The target is a START-like domain-containing protein from Bacteroidota.

Target sequence: MGRTKLQLEFLFKASPNILYTFLTTPACIVRWFCDKAEVDEHQITYSWSGNEEVALILADHEEEVLRLKWADSDYDSEYLEFKISESPVTGETILELTDFCDENELNDTRQYWNQQIKNLQKECGG

Starting antibody Fv, with heavy (HC) and light (LC) chains each numbered sequentially: VH: QVQLVQSGAEVKKPGASVKVSCKASGYNFLDAYIHWVRQAPGQGLEWMGRINIKAGRKKYAPRLQDRVTMTRDTSTSTVYMELSSLRSEDTAVYYCARDYSSGSLDYWGQGTTVTVSS VL: DVVMTQSPLSLPVTLGQPASISCKSSQSVLKSNGINYLHWFQQRPGQSPRRLIYKGSDRSSGVPDRFSGSGSGTDFTLKISRVEAEDVGVYYCMQGLHAPFTFGQGTRLEIK

Structure prediction before any mutation:
């Protein structure tokens, strides 16, 4: 099965600082993404229904970029990336999300992220 | 209530592929992982892998990772396991099982017998 | 891979008597959250496996209270306080913490 890159863009009313906090602080992560979270300098461990998925931190630039690699991934060049910026025109916060998936799951993966980011927007004030 | 209903038995030749389906009902399909476990005749249980249904992320057993593919269709609440380049040692009953707590497979499908013979 | 070792592999038991099955893991299956990722399954002849015990000691819904699990870390025990005819089958332990997840070899319980 071929793999494809998915890139999505979302607007937030929340500041880059608040958005970054919701990506990296365990108490905030669990409000939108997972049941439990643990964070250290090298990795984030997420948990759903008592099942852990470990994401290795490839890059962490405060308020700008969080790039992760699933530790169990069979695809060494793939990553999950949250890139934060501000619109020079509106001042709104922009989140650019990059993920990878099987070509035949592209619509499902887009729908998944649309829902997760909708939850994030709700929890962080827009 | 919770049910996992699998597709019927398959007979295959070496080198072919098989795709087994597992239709879930009686719970919110997105709230659990599905695992695949197989059992060769007269043998024990071998874990093949799992899929996070909500996210689509998969983890395969290293011995099978180059031949196994797990997918899901959320619109039909169905999980698929495909095993390629079949060998005689792949003859087994293939089970799907629900993981709703800590990898602890609480409901199992009825099993799908796959026979690989020349 | 975490190796799960069951003993005995064959367990003939007189009807009405207790039975005990040991499961040892080559690595701890106890996580810092206090949970043992050790689960027990029963497979009756010709049937799919059925979960009996999860997280070391929690009994599944519909499982009789004569089944109990104990242990922590690397050493676990499944006990049947009073074996009944319907208990004939193969019992497996499984660890669900360290991928690839692994099962014990199975213990065949028979009525003698």

All structures and binding effects here are model predictions, and experiments might show something different.

The first variant, HC R50E, is predicted to impair binding. In CDR-H2, HC Arg50 only grazes the target's Asn51, Glu52 and Glu53, and glutamate finds no lasting partner. Elsewhere, HC Lys59 gains a salt bridge to target Asp72 and the framework adds contacts with target Glu105, while HC Arg72 loses its bridge to target Asp108. Placing a negative charge near the target's glutamates is a likely cost. The starting design remains the running best.

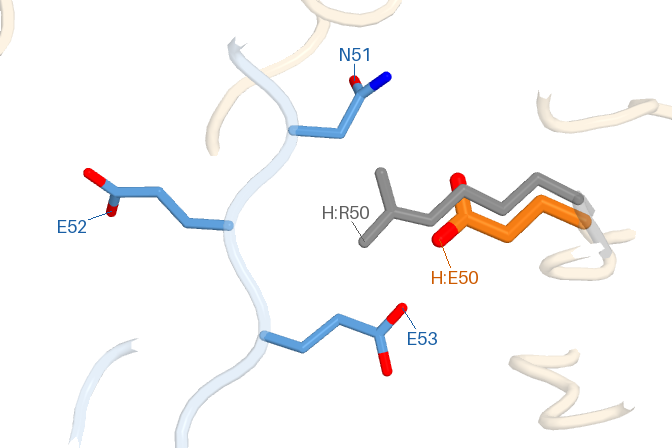
HC R50E beside target Asn51, Glu52 and Glu53, with the old side chain gray, the new one orange and target residues blue. Each close-up shows one of several predicted models, with close polar atoms joined by dashes; the text counts only contacts that most of the models share.

HC K54G is expected to help greatly. Lysine at this CDR-H2 position rests against target Tyr112, which glycine hardly reaches. The gains appear in the framework: HC Thr71 settles against target Glu105, and HC Arg72 adds a backbone hydrogen bond to that residue while trading its salt bridge with target Asp108 for packing. Removing the side chain may let the framework seat more favorably. This variant becomes the running best.

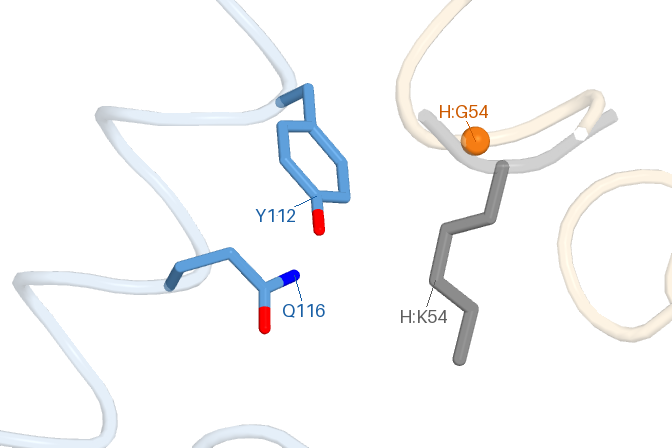
HC K54G with target Tyr112 and Gln116.

In CDR-H1, the swap HC Y33H is predicted to be very harmful. Histidine keeps the hydrogen bond to target Glu53 but loses the tyrosine's packing against target Asn51 and Glu53. Hydrogen bonds from HC Ser102 and LC Tyr37 to the target's Ser49 and Gly50 also disappear, and new salt bridges to target Asp72 and Asp74 do not compensate. The larger ring probably steadies this whole patch, and HC Tyr33 stays.

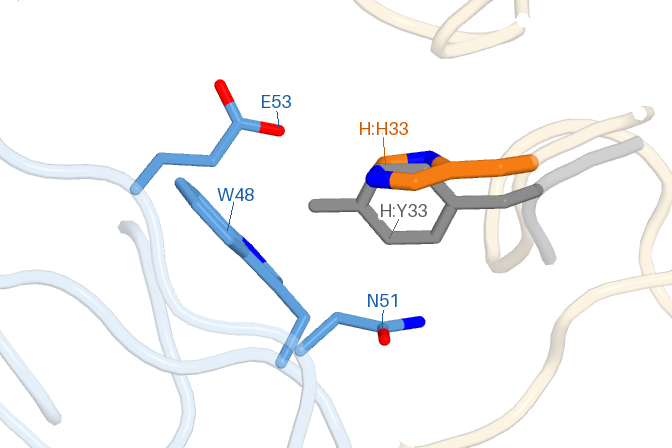
HC Y33H among target Trp48, Asn51 and Glu53.

HC S101D, in CDR-H3, is predicted to improve binding. Serine only brushes target Ser49 and Asn51, and aspartate only brushes Ser49, so direct contacts do not explain the gain. An effect on loop shape or local electrostatics is possible. The swap joins HC K54G in the running best.

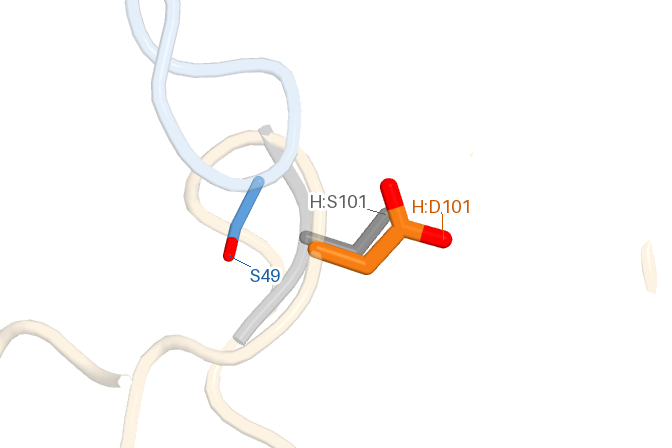
HC S101D next to target Ser49.

With HC N28T, binding is expected to stay about the same. Neither asparagine nor threonine holds a contact with the target from this CDR-H1 position, which fits its indifference to an exchange of small polar side chains. The swap is not carried forward.

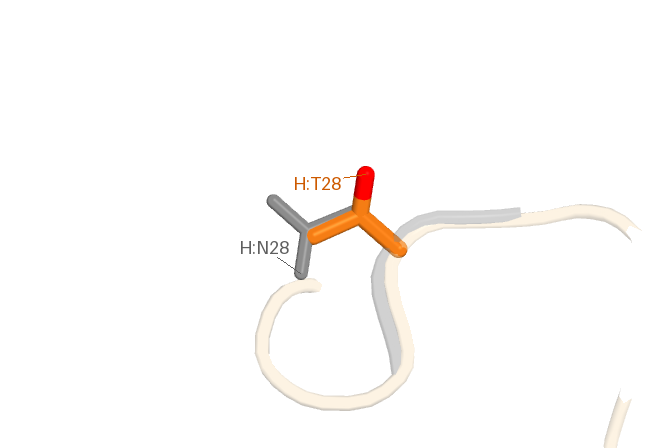
HC N28T, with no target residue near enough to draw.

The variant HC G54L is expected to hurt. Leucine restores packing against target Tyr112, but the framework reverts to the arrangement seen with lysine. HC Thr71 leaves target Glu105, and HC Arg72 loses its backbone hydrogen bond there and returns from packing to a salt bridge at target Asp108. Bulk here seems to cost more in the framework than it earns locally, so the running best keeps glycine.

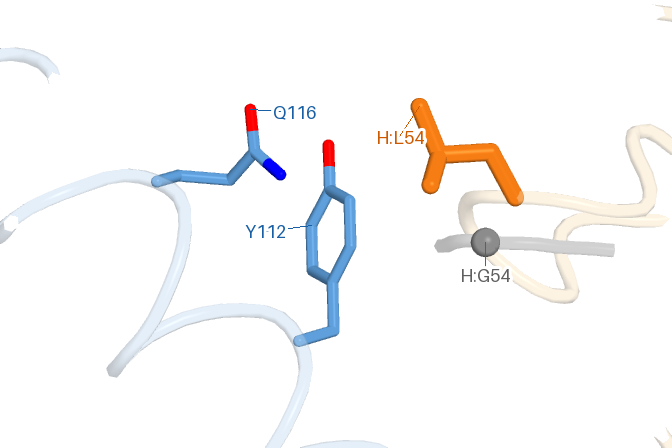
HC G54L with target Tyr112 and Gln116.

HC R57Y is predicted to impair binding. The CDR-H2 arginine forms a salt bridge with target Glu53 and lies against target Trp70. Tyrosine packs against both, and against target Trp48, but cannot supply the charge. HC Arg50 takes up a bridge to Glu53, yet HC Asn52 loses its hydrogen bond to that residue and HC Arg72 loses contacts with target Asp108 and Thr109. Wider aromatic packing apparently cannot replace the original polar network, and the swap is dropped.

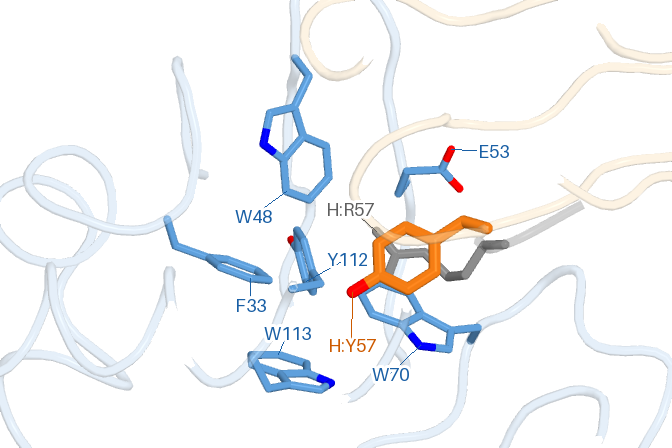
HC R57Y with target Phe33, Trp48, Glu53, Trp70, Tyr112 and Trp113.

The CDR-H3 swap HC S102Q is predicted to be harmful. The main-chain hydrogen bond between this position and target Ser49 survives, and glutamine adds packing against target Gly50, so the contacts offer no clear reason for the decline. Confining a longer, more flexible side chain against the target loop may carry a cost. The running best retains serine.

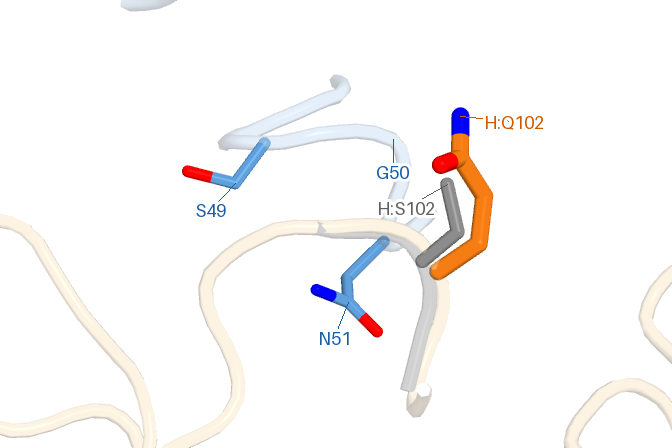
HC S102Q alongside target Ser49, Gly50 and Asn51.

HC D101K is expected to hurt badly. Where aspartate only skims target Ser49, the lysine residue makes a backbone hydrogen bond to it. Its neighbors, however, lose theirs: HC Ser102 to target Ser49, and HC Gly103 to target Asn51. A long, positive side chain may shift CDR-H3 out of an alignment that the shorter serine and aspartate both allow. HC Asp101 is kept.

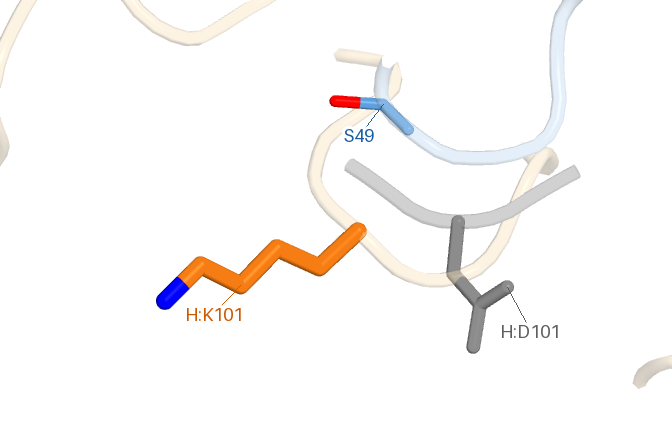
HC D101K near target Ser49, with the old binder laid onto the new pose.

For HC D99Q, the prediction is impaired binding. Aspartate hydrogen-bonds to target Asn51, and glutamine does too while also packing against it. HC Arg50 and Lys59 even gain salt bridges to target Asp72 and Asp74, respectively. These contacts do not account for the result, though the shorter, charged aspartate may fit the base of CDR-H3 better. The running best is unchanged.

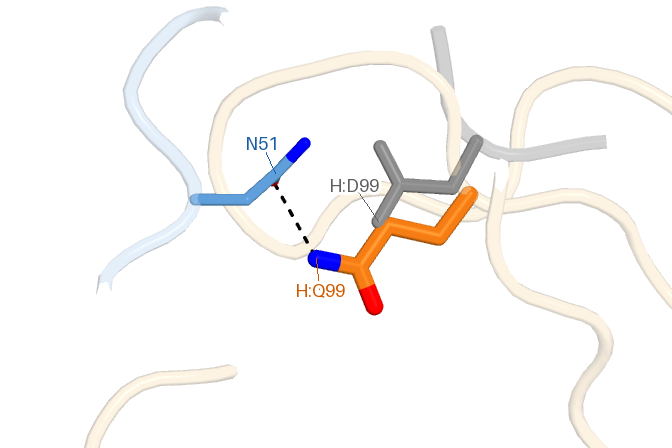
HC D99Q with target Asn51.

HC A55L is predicted to be harmless but of no benefit. Alanine touches only target Tyr112, whereas leucine also reaches the target's Phe33, Trp48, Trp70 and Trp113, an aromatic cluster well suited to a hydrophobic side chain. Around it, HC Arg57 and Lys59 form salt bridges to target Asp72, while HC Asn52 loses its hydrogen bond to target Glu53 and HC Arg72 its packing against target Asp108. Gains and losses plausibly cancel, and alanine stays.

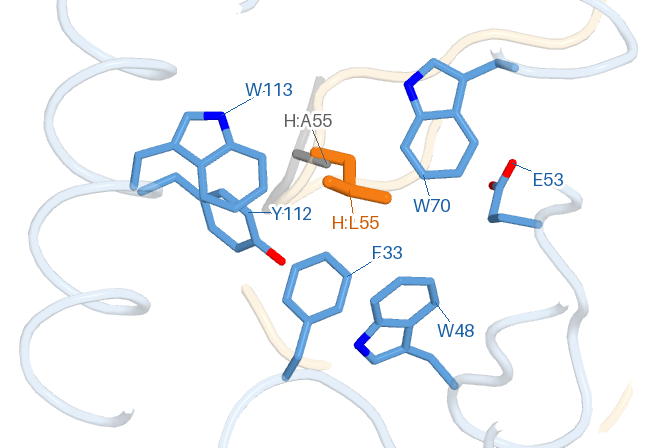
HC A55L among target Phe33, Trp48, Glu53, Trp70, Tyr112 and Trp113.

The variant HC G103A is expected to neither help nor hurt. Both residues make the backbone hydrogen bond to target Asn51, so CDR-H3 seems to have room for a methyl group without profiting from it. The running best keeps glycine.

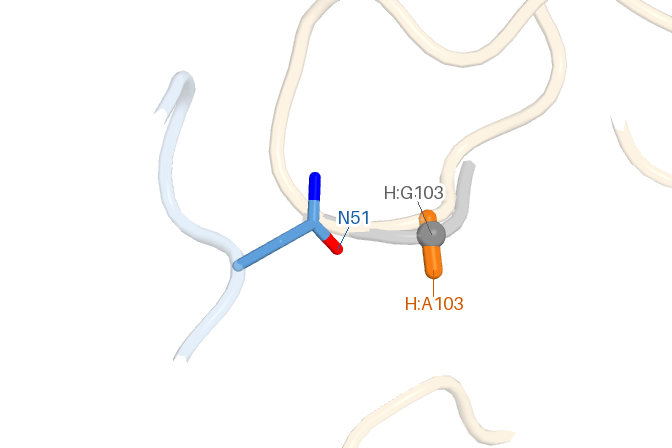
HC G103A beside target Asn51.

HC G54V is predicted to impair binding. Valine leans on target Tyr112, which glycine scarcely meets, and the framework gives up the same contacts with target Glu105 and Asp108 as it does with leucine, again regaining the Asp108 salt bridge. Lysine, leucine and valine all trail glycine, suggesting that bulk or backbone freedom matters more here than charge. The swap is set aside.

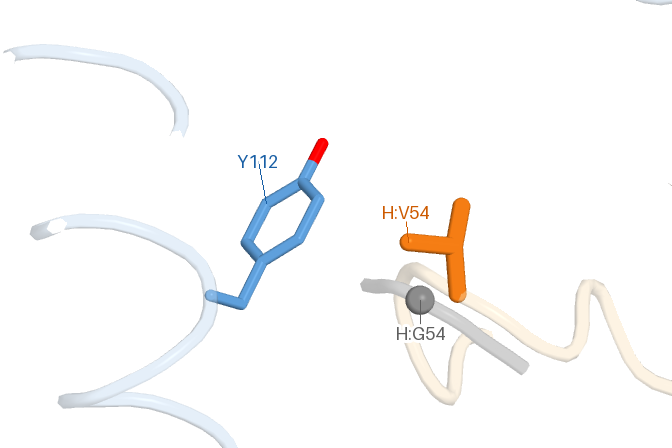
HC G54V with target Tyr112.

In CDR-L1, LC Y37N is expected to leave binding much as it is. Tyrosine hydrogen-bonds to the backbone of target Gly50, while the shorter asparagine makes no stable contact. LC Lys31 picks up a hydrogen bond to that same backbone, which may cover the loss. Tyrosine is retained.

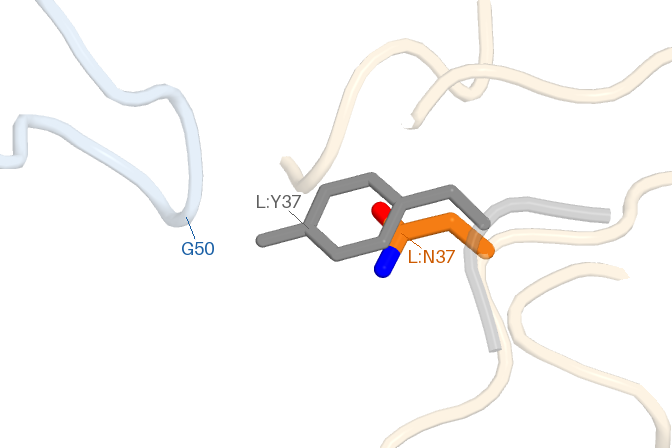
LC Y37N with target Gly50.

The overall best design carries HC K54G and HC S101D. It is predicted to bind far better than the starting design, and its interface is modelled with confidence.

Final sequences: VH: QVQLVQSGAEVKKPGASVKVSCKASGYNFLDAYIHWVRQAPGQGLEWMGRINIGAGRKKYAPRLQDRVTMTRDTSTSTVYMELSSLRSEDTAVYYCARDYDSGSLDYWGQGTTVTVSS VL: DVVMTQSPLSLPVTLGQPASISCKSSQSVLKSNGINYLHWFQQRPGQSPRRLIYKGSDRSSGVPDRFSGSGSGTDFTLKISRVEAEDVGVYYCMQGLHAPFTFGQGTRLEIK

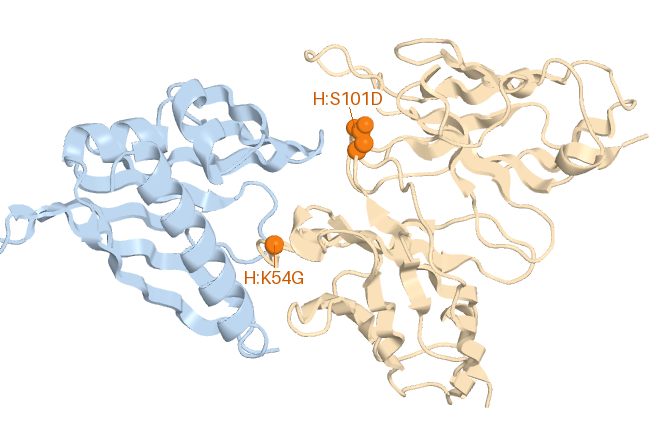
The whole final complex, with the target pale blue, the binder pale orange and the changes HC K54G and S101D as orange spheres.

The predictions favor a binder that grips the target from Ser49 to Glu53. HC position 33 does much better with tyrosine, which both packs and hydrogen-bonds there, than with histidine. HC Asn52 and Arg57 give target Glu53 a hydrogen bond and a positive partner, and LC Lys31 pairs with target Glu52. In CDR-H3, short side chains are preferred: HC Asp99 to bond with target Asn51, Asp101 at the edge of the interface, and Ser102 and Gly103 (or alanine at 103) to offer their backbones to target Ser49 and Asn51.

A second patch pairs HC Lys58 with target Asp102 and Glu105, and sets the framework residues HC Thr71, Arg72 and Thr74 against the surface formed by target Glu105, Asp108 and Thr109. Glycine at HC position 54 appears to let that patch seat best. HC positions 28 and 55 and LC position 37 tolerate the swaps tried, with no predicted gain.

The predictions argue against bulk at HC 54, glutamate at HC 50, tyrosine in place of the charge at HC 57, lysine at HC 101, and glutamine at HC 99 or 102. Extra packing alone brings no expected benefit in these variants, so a new contact should be weighed against what it displaces elsewhere in the interface.